# Nanobody changes against a Vibrio OmpR/PhoB-type domain-containing protein

Target sequence: MNNEIYLGDLTLDTETRNITNKQGNKIHLRPHLFAVLCLLLENPGQPVPRKDIVSVCWDNQPMPTQALTNVVYYLRNVFIRLRVSNIKIVTIPRYGYTLFIIPNTDERDRLASEKHPKASTQQLSSAHSGE

Starting nanobody, numbered sequentially along the chain: QVQLVESGGGSVQAGGSLRLSCAASGSIDFLFAMGWFRQAPGKEREGVAALRVFDGDTYYANSVKGRFTVSLDNAKNTVYLQMNSLKPEDTALYYCAALENIDGDPLSPSDMDYWGQGTQVTVSA

In silico complex, binder last:
Amino acid sequence: MNNEIYLGDLTLDTETRNITNKQGNKIHLRPHLFAVLCLLLENPGQPVPRKDIVSVCWDNQPMPTQALTNVVYYLRNVFIRLRVSNIKIVTIPRYGYTLFIIPNTDERDRLASEKHPKASTQQLSSAHSGE
Amino acid sequence: QVQLVESGGGSVQAGGSLRLSCAASGSIDFLFAMGWFRQAPGKEREGVAALRVFDGDTYYANSVKGRFTVSLDNAKNTVYLQMNSLKPEDTALYYCAALENIDGDPLSPSDMDYWGQGTQVTVSA
């Protein structure tokens, strides 16, 4: 069983709920922060409805009016404190939230090189899967 | 729903110390701030000390800076107020309170969403 989840340059330890950057800086996630982050990570780039987040992460319990909004605010603050800018939680108004992990410039350049070795380059239009 | 229960109040001579505790029942993950307020006879309730739950940043009234320390025990969901160098003017009913709204002022009584019942602190000359 893998106890680690990778978010770009971050590592989330699922046993301890600690999230760590490449510099070794560590922040402990309270249970609802951990649960919401894990749910959004299951389908990066796909919007998750508010009702699904509440159902999964609050387990049918009544929740305060601002609980999910506050938890998302605190998660965004975790990324700021860990000094990562390529992970974003985007609010989809009146619907829910989407988590994006954006490859950095070096990662994009490396992926592009691996696709077309420089012996003979053919320019191909990229087809994007529905995201 | 959060319920707040204070303890640790009492009587002490000036210069003494007391430690107040505020145990929160239920999850505090959604709270923006928790803290301590006080009301002396004939005066309005005022903010004393507070902290932001998510990152631990602290706020103090000018009258208590350097003498009082607010802290949170995450494992117990308990907020403490360590009161040192107590003065007779610190005599008051002390309340634990909590704030949900991230735009709220952690030291403003009118912004608080949850209140405890209060615990009396009396400082004799």

All structures and binding effects here are computational predictions; none comes from experimental measurement.

## S27A and E100N

Carrying S27A and E100N, the binder is predicted to bind far worse than the starting design, which is the baseline. In that design, CDR1 Ser27 only grazes target His32, and CDR3 Glu100 hydrogen-bonds through its backbone to target Asn70. The candidate loses a hydroxyl and a negative charge and has no reliable pose, so the cause is unclear.

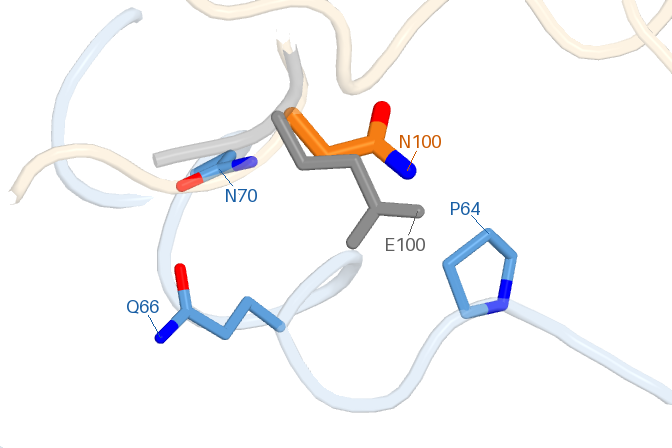
E100N near target Pro64, Gln66 and Asn70, with the old side chain gray, the new one orange and target residues blue. Dashes in these pictures mark polar contacts in a single prediction; the discussion ignores those that don't recur across predictions.

## I102M and Y114D

The predicted verdict on I102M with Y114D is much worse. Both sit in CDR3, where Ile102 packs against target Tyr73 and Tyr74, and Tyr114 brushes target Pro64. Flexible methionine may fit those rings less well, or replacing an aromatic with a charge may unsettle the loop. No dependable placement emerges to distinguish these explanations.

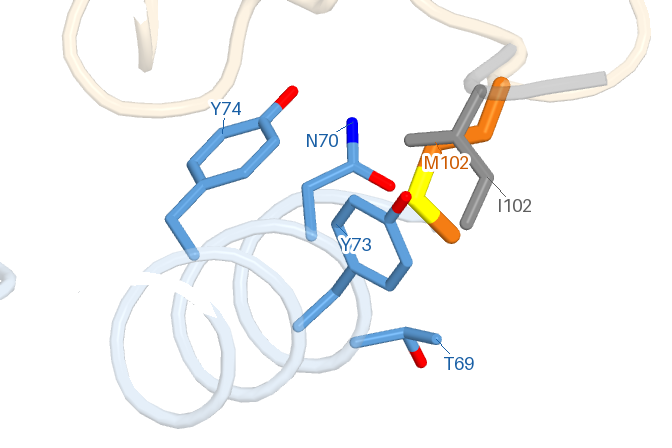
I102M beside target Thr69, Asn70, Tyr73 and Tyr74.

## F32H and E100D

Under F32H and E100D, the modelled interface becomes weaker. Binder His32, in CDR1, and Asp100 keep their predecessors' backbone hydrogen bonds to target Tyr74 and Asn70, respectively. Elsewhere, binder Phe54 gains packing against target Arg81, and Ile102 trades target Tyr74 for Asn70. Binder Phe30 also loses its backbone bond to Tyr74. A looser hold on that tyrosine may explain the decline, and the baseline stays.

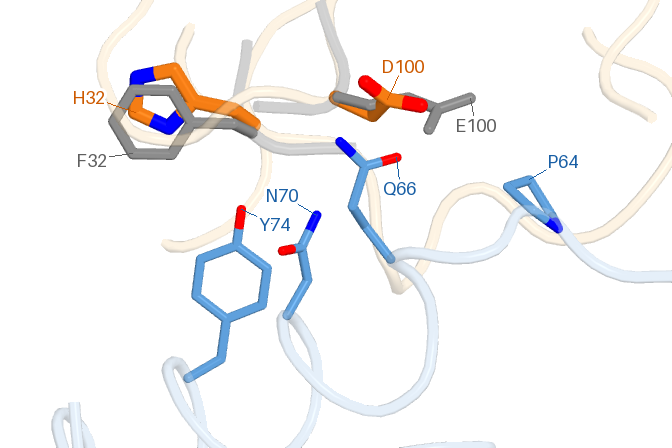
E100D and F32H with target Pro64, Gln66, Asn70 and Tyr74.

## D29E and F54L

With D29E and F54L, predicted binding drops sharply. CDR1 Asp29 lies against target Arg30 and His32, forming a salt bridge with the arginine and hydrogen bonds to the histidine's side chain and backbone. CDR2 Phe54 rests on target Tyr74 and Asn77. The candidate's position is uncertain, but glutamate may overreach despite keeping the charge, and leucine lacks a flat aromatic face.

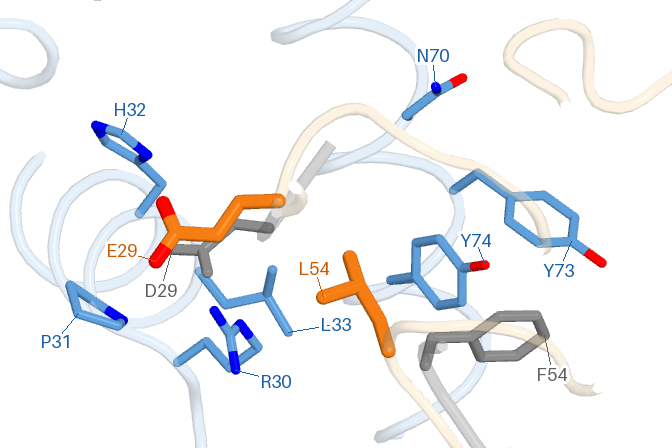
D29E and F54L with target Arg30, His32, Tyr74 and neighboring residues.

## E100M and I102N

Modelling suggests that with E100M and I102N the binder loses much of its affinity, and no convincing complex forms. Methionine removes the acid from the position whose backbone bonds to target Asn70. Asparagine puts a polar amide where isoleucine meets target Tyr73 and Tyr74, plausibly a poor match for those rings.

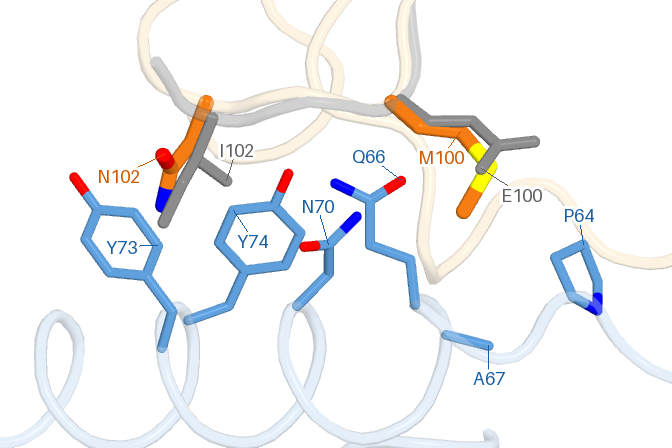
E100M and I102N with target Gln66, Asn70, Tyr73, Tyr74 and neighboring residues.

## S27D and F54V

The candidate carrying S27D and F54V is expected to bind far worse than the baseline. Aspartate adds charge where serine makes only slight contact with target His32, and valine may be too short to cover target Tyr74 and Asn77 as phenylalanine does. Without a settled pose, either could be responsible.

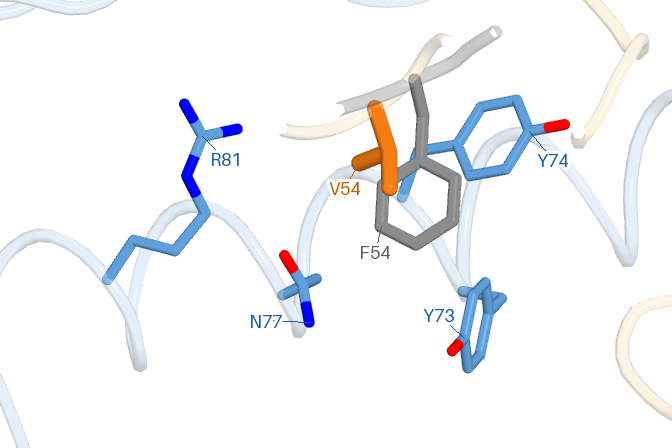
F54V facing target Tyr73, Tyr74, Asn77 and Arg81.

## D29W and N101V

For D29W with N101V, the prediction is again much worse, with no trustworthy pose. Bulky, neutral tryptophan cannot reproduce Asp29's salt bridge to target Arg30 and may crowd target His32. CDR3 Asn101 hardly meets target Gln66, so the lost aspartate is the likelier cause, though valine could also affect the loop.

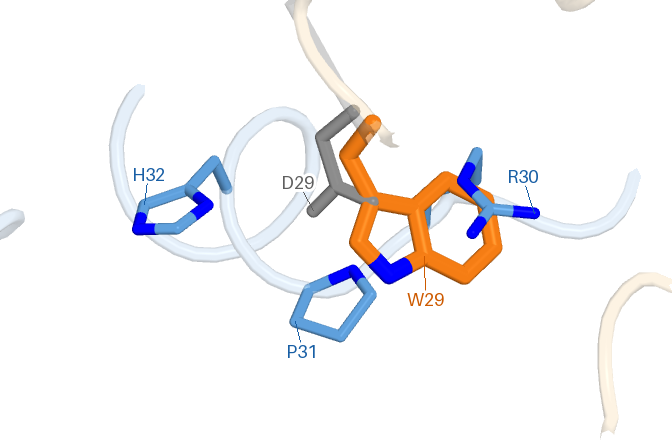
D29W, laid onto the earlier design's pose, by target Arg30, Pro31 and His32.

## F30W and F54L

Under F30W and F54L, the predicted interface becomes far weaker. CDR1 Phe30 packs against target Pro64 and Ala67 while its backbone bonds to target Asn70 and Tyr74. Tryptophan's larger ring system may displace that backbone, and leucine again removes the ring beside Tyr74. The candidate cannot be placed reliably enough to confirm either effect.

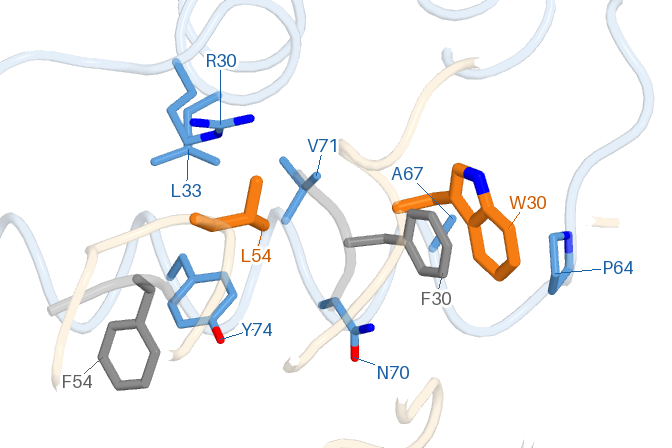
F30W and F54L with target Pro64, Ala67, Asn70, Tyr74 and neighboring residues.

## I28Q and F30Y

With I28Q and F30Y, computed binding falls steeply, and the binding mode is unresolved. CDR1 Ile28 packs against target Arg30, whose hydrocarbon stem may suit it better than it suits polar glutamine. Tyrosine keeps the ring that meets target Pro64 and Ala67 but adds a hydroxyl. This pairing cannot show which change is costly.

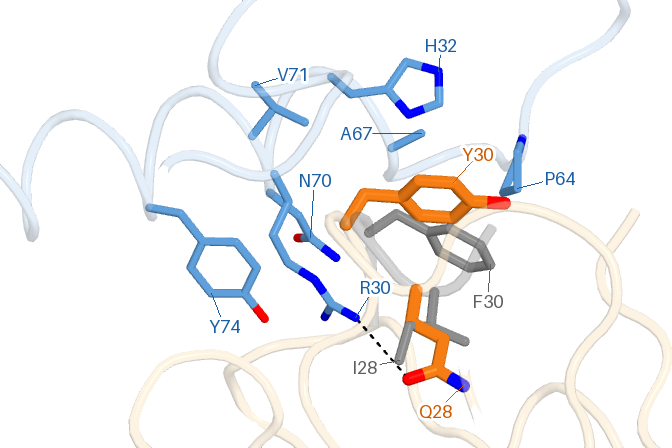
F30Y and I28Q with target Arg30, Pro64, Ala67 and neighboring residues.

## D29I and L31Y

Modelling points to a large loss of affinity with D29I and L31Y, and gives no credible pose. Isoleucine's side chain offers neither charge for target Arg30 nor hydrogen bonds for target His32. CDR1 Leu31 bonds to target Tyr74 through its backbone, so a larger side chain there might interfere indirectly by reshaping the loop.

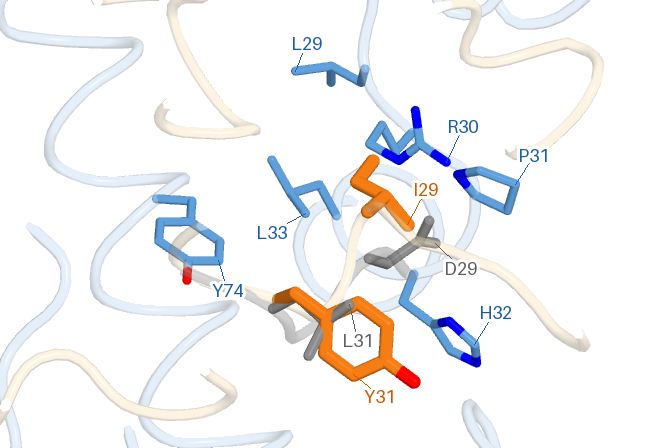
D29I and L31Y, laid onto the earlier design's pose, with target Arg30, His32, Tyr74 and neighboring residues.

## S27F and F30G

Carrying S27F and F30G, the binder is predicted to bind far less well, with no clear seat on the target. Phenylalanine adds bulk near target His32. Glycine removes the ring lying on target Pro64 and Ala67 and may loosen the backbone that bonds to target Asn70 and Tyr74.

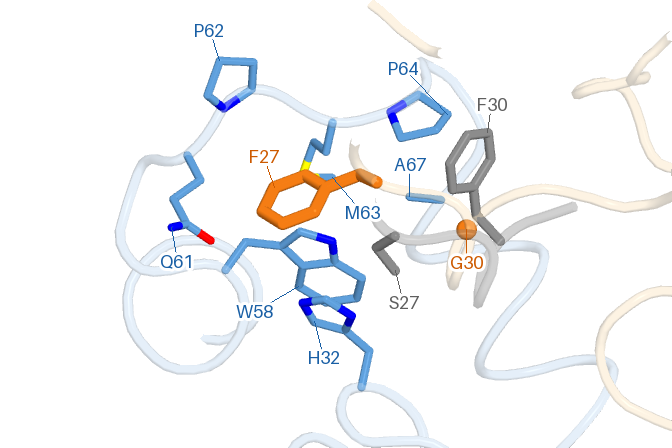
F30G and S27F with target His32, Pro64, Ala67 and neighboring residues.

## F30T and F32M

F30T with F32M comes out much worse in prediction, so the starting design remains the baseline. Both changes remove rings from the CDR1 stretch whose backbone bonds to target Tyr74. Threonine probably cannot fill the space by target Pro64 and Ala67, and methionine may support the loop less firmly. The pose is too doubtful to say more.

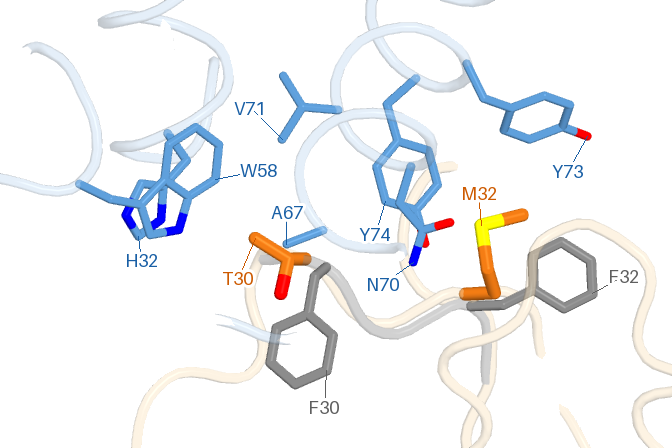
F30T and F32M with target Ala67, Asn70, Tyr74 and neighboring residues.

## F30Y and E100D

Under F30Y and E100D, the predicted interface becomes stronger, and both changes enter the baseline. Binder Tyr30 keeps the packing against target Pro64 and Ala67 and the backbone bonds to Asn70 and Tyr74. Asp100 keeps its backbone bond to Asn70 and adds a hydrogen bond to target Gln66, which the shorter acid may be better placed to make.

Each change appears earlier in a poorer candidate. That casts suspicion on their former partners, I28Q and F32H, although F30Y and E100D may instead help only together.

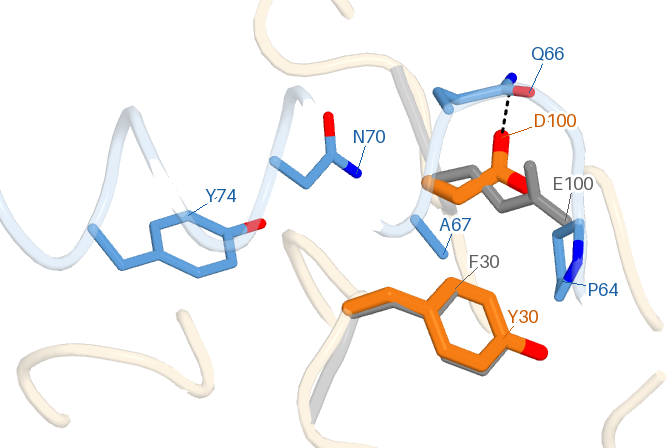
F30Y and E100D with target Pro64, Gln66, Ala67, Asn70 and Tyr74.

## F54Y and I102P

Adding F54Y and I102P raises predicted binding, and this candidate becomes the baseline. Binder Tyr54 keeps target Tyr74 and Asn77 and also reaches Val78, retaining the ring that leucine and valine lack. Pro102 packs against target Tyr73, as Ile102 does in the preceding baseline, and may stiffen CDR3.

Elsewhere, binder Phe32 now packs against target Tyr74, and binder Asp55 forms a salt bridge with target Arg81. Binder Arg52 also comes near Arg81, a potentially repulsive pairing. The gain cannot be assigned to either change alone.

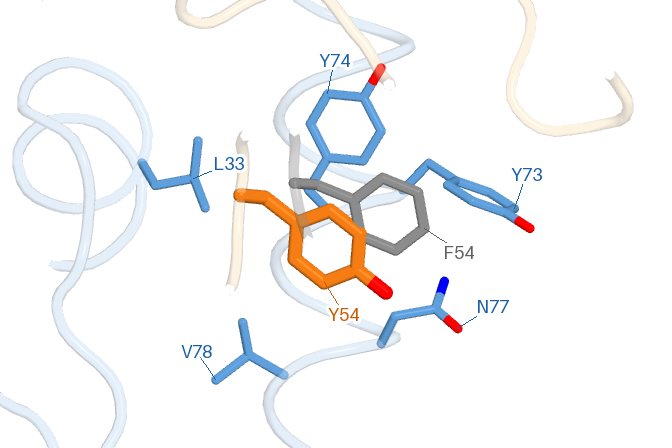
F54Y with target Leu33, Tyr73, Tyr74, Asn77 and Val78.

## V53I and N101T

Modelling suggests that with V53I and N101T the binder gains affinity over the baseline, and both are kept. The changed residues' own contacts do not explain this: CDR2 Val53 packs against target Arg30, whereas Ile53 only skims it, and neither Asn101 nor Thr101 steadily touches the target. The benefit may be indirect, since binder Pro102 extends its packing to target Asn70 and Tyr74, and binder Asp103 gains a hydrogen bond to target Tyr73.

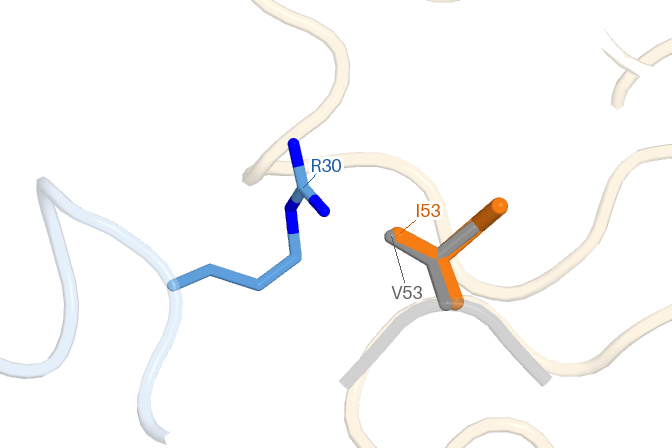
V53I beside target Arg30.

## The resulting design

The best design carries F30Y, V53I, F54Y, E100D, N101T and I102P. It is predicted to bind far better than the starting nanobody, with a confidently modelled interface.

Final sequence: QVQLVESGGGSVQAGGSLRLSCAASGSIDYLFAMGWFRQAPGKEREGVAALRIYDGDTYYANSVKGRFTVSLDNAKNTVYLQMNSLKPEDTALYYCAALDTPDGDPLSPSDMDYWGQGTQVTVSA

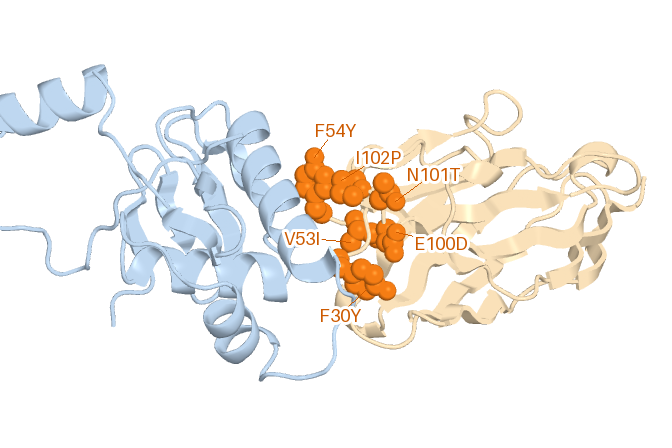
The whole final complex, with the target pale blue, the binder pale orange and side chains that differ from the start as orange spheres.

## What the target wants

At target Arg30 and His32, the predictions favor a short acid at binder position 29, with hydrophobic Ile28 beside it. Binder Ser27 and framework Asn74 add hydrogen bonds to His32 and Arg30, respectively.

Along the helical surface from target Gln66 to Arg81, they favor CDR1 backbone bonds to Asn70 and Tyr74, supported by aromatic side chains. That means tyrosine or phenylalanine at binder position 30 against target Pro64 and Ala67, phenylalanine at 32 against Tyr74, and a ring at 54, where tyrosine spans Tyr74, Asn77 and Val78. A compact nonpolar residue at 102, proline in the best design, suits target Tyr73 and Tyr74. Aspartates at binder positions 100, 103 and 55 engage target Gln66, Tyr73 and Arg81, respectively.

The predictions argue against replacing Asp29, shrinking position 30 or enlarging it to tryptophan, losing the ring at 54, or putting a flexible or polar residue at 102. They also discourage replacing Ser27, Ile28, Leu31 or Phe32, or giving up the acid at 100. Every candidate pairs its changes, so these preferences for individual positions remain inferences.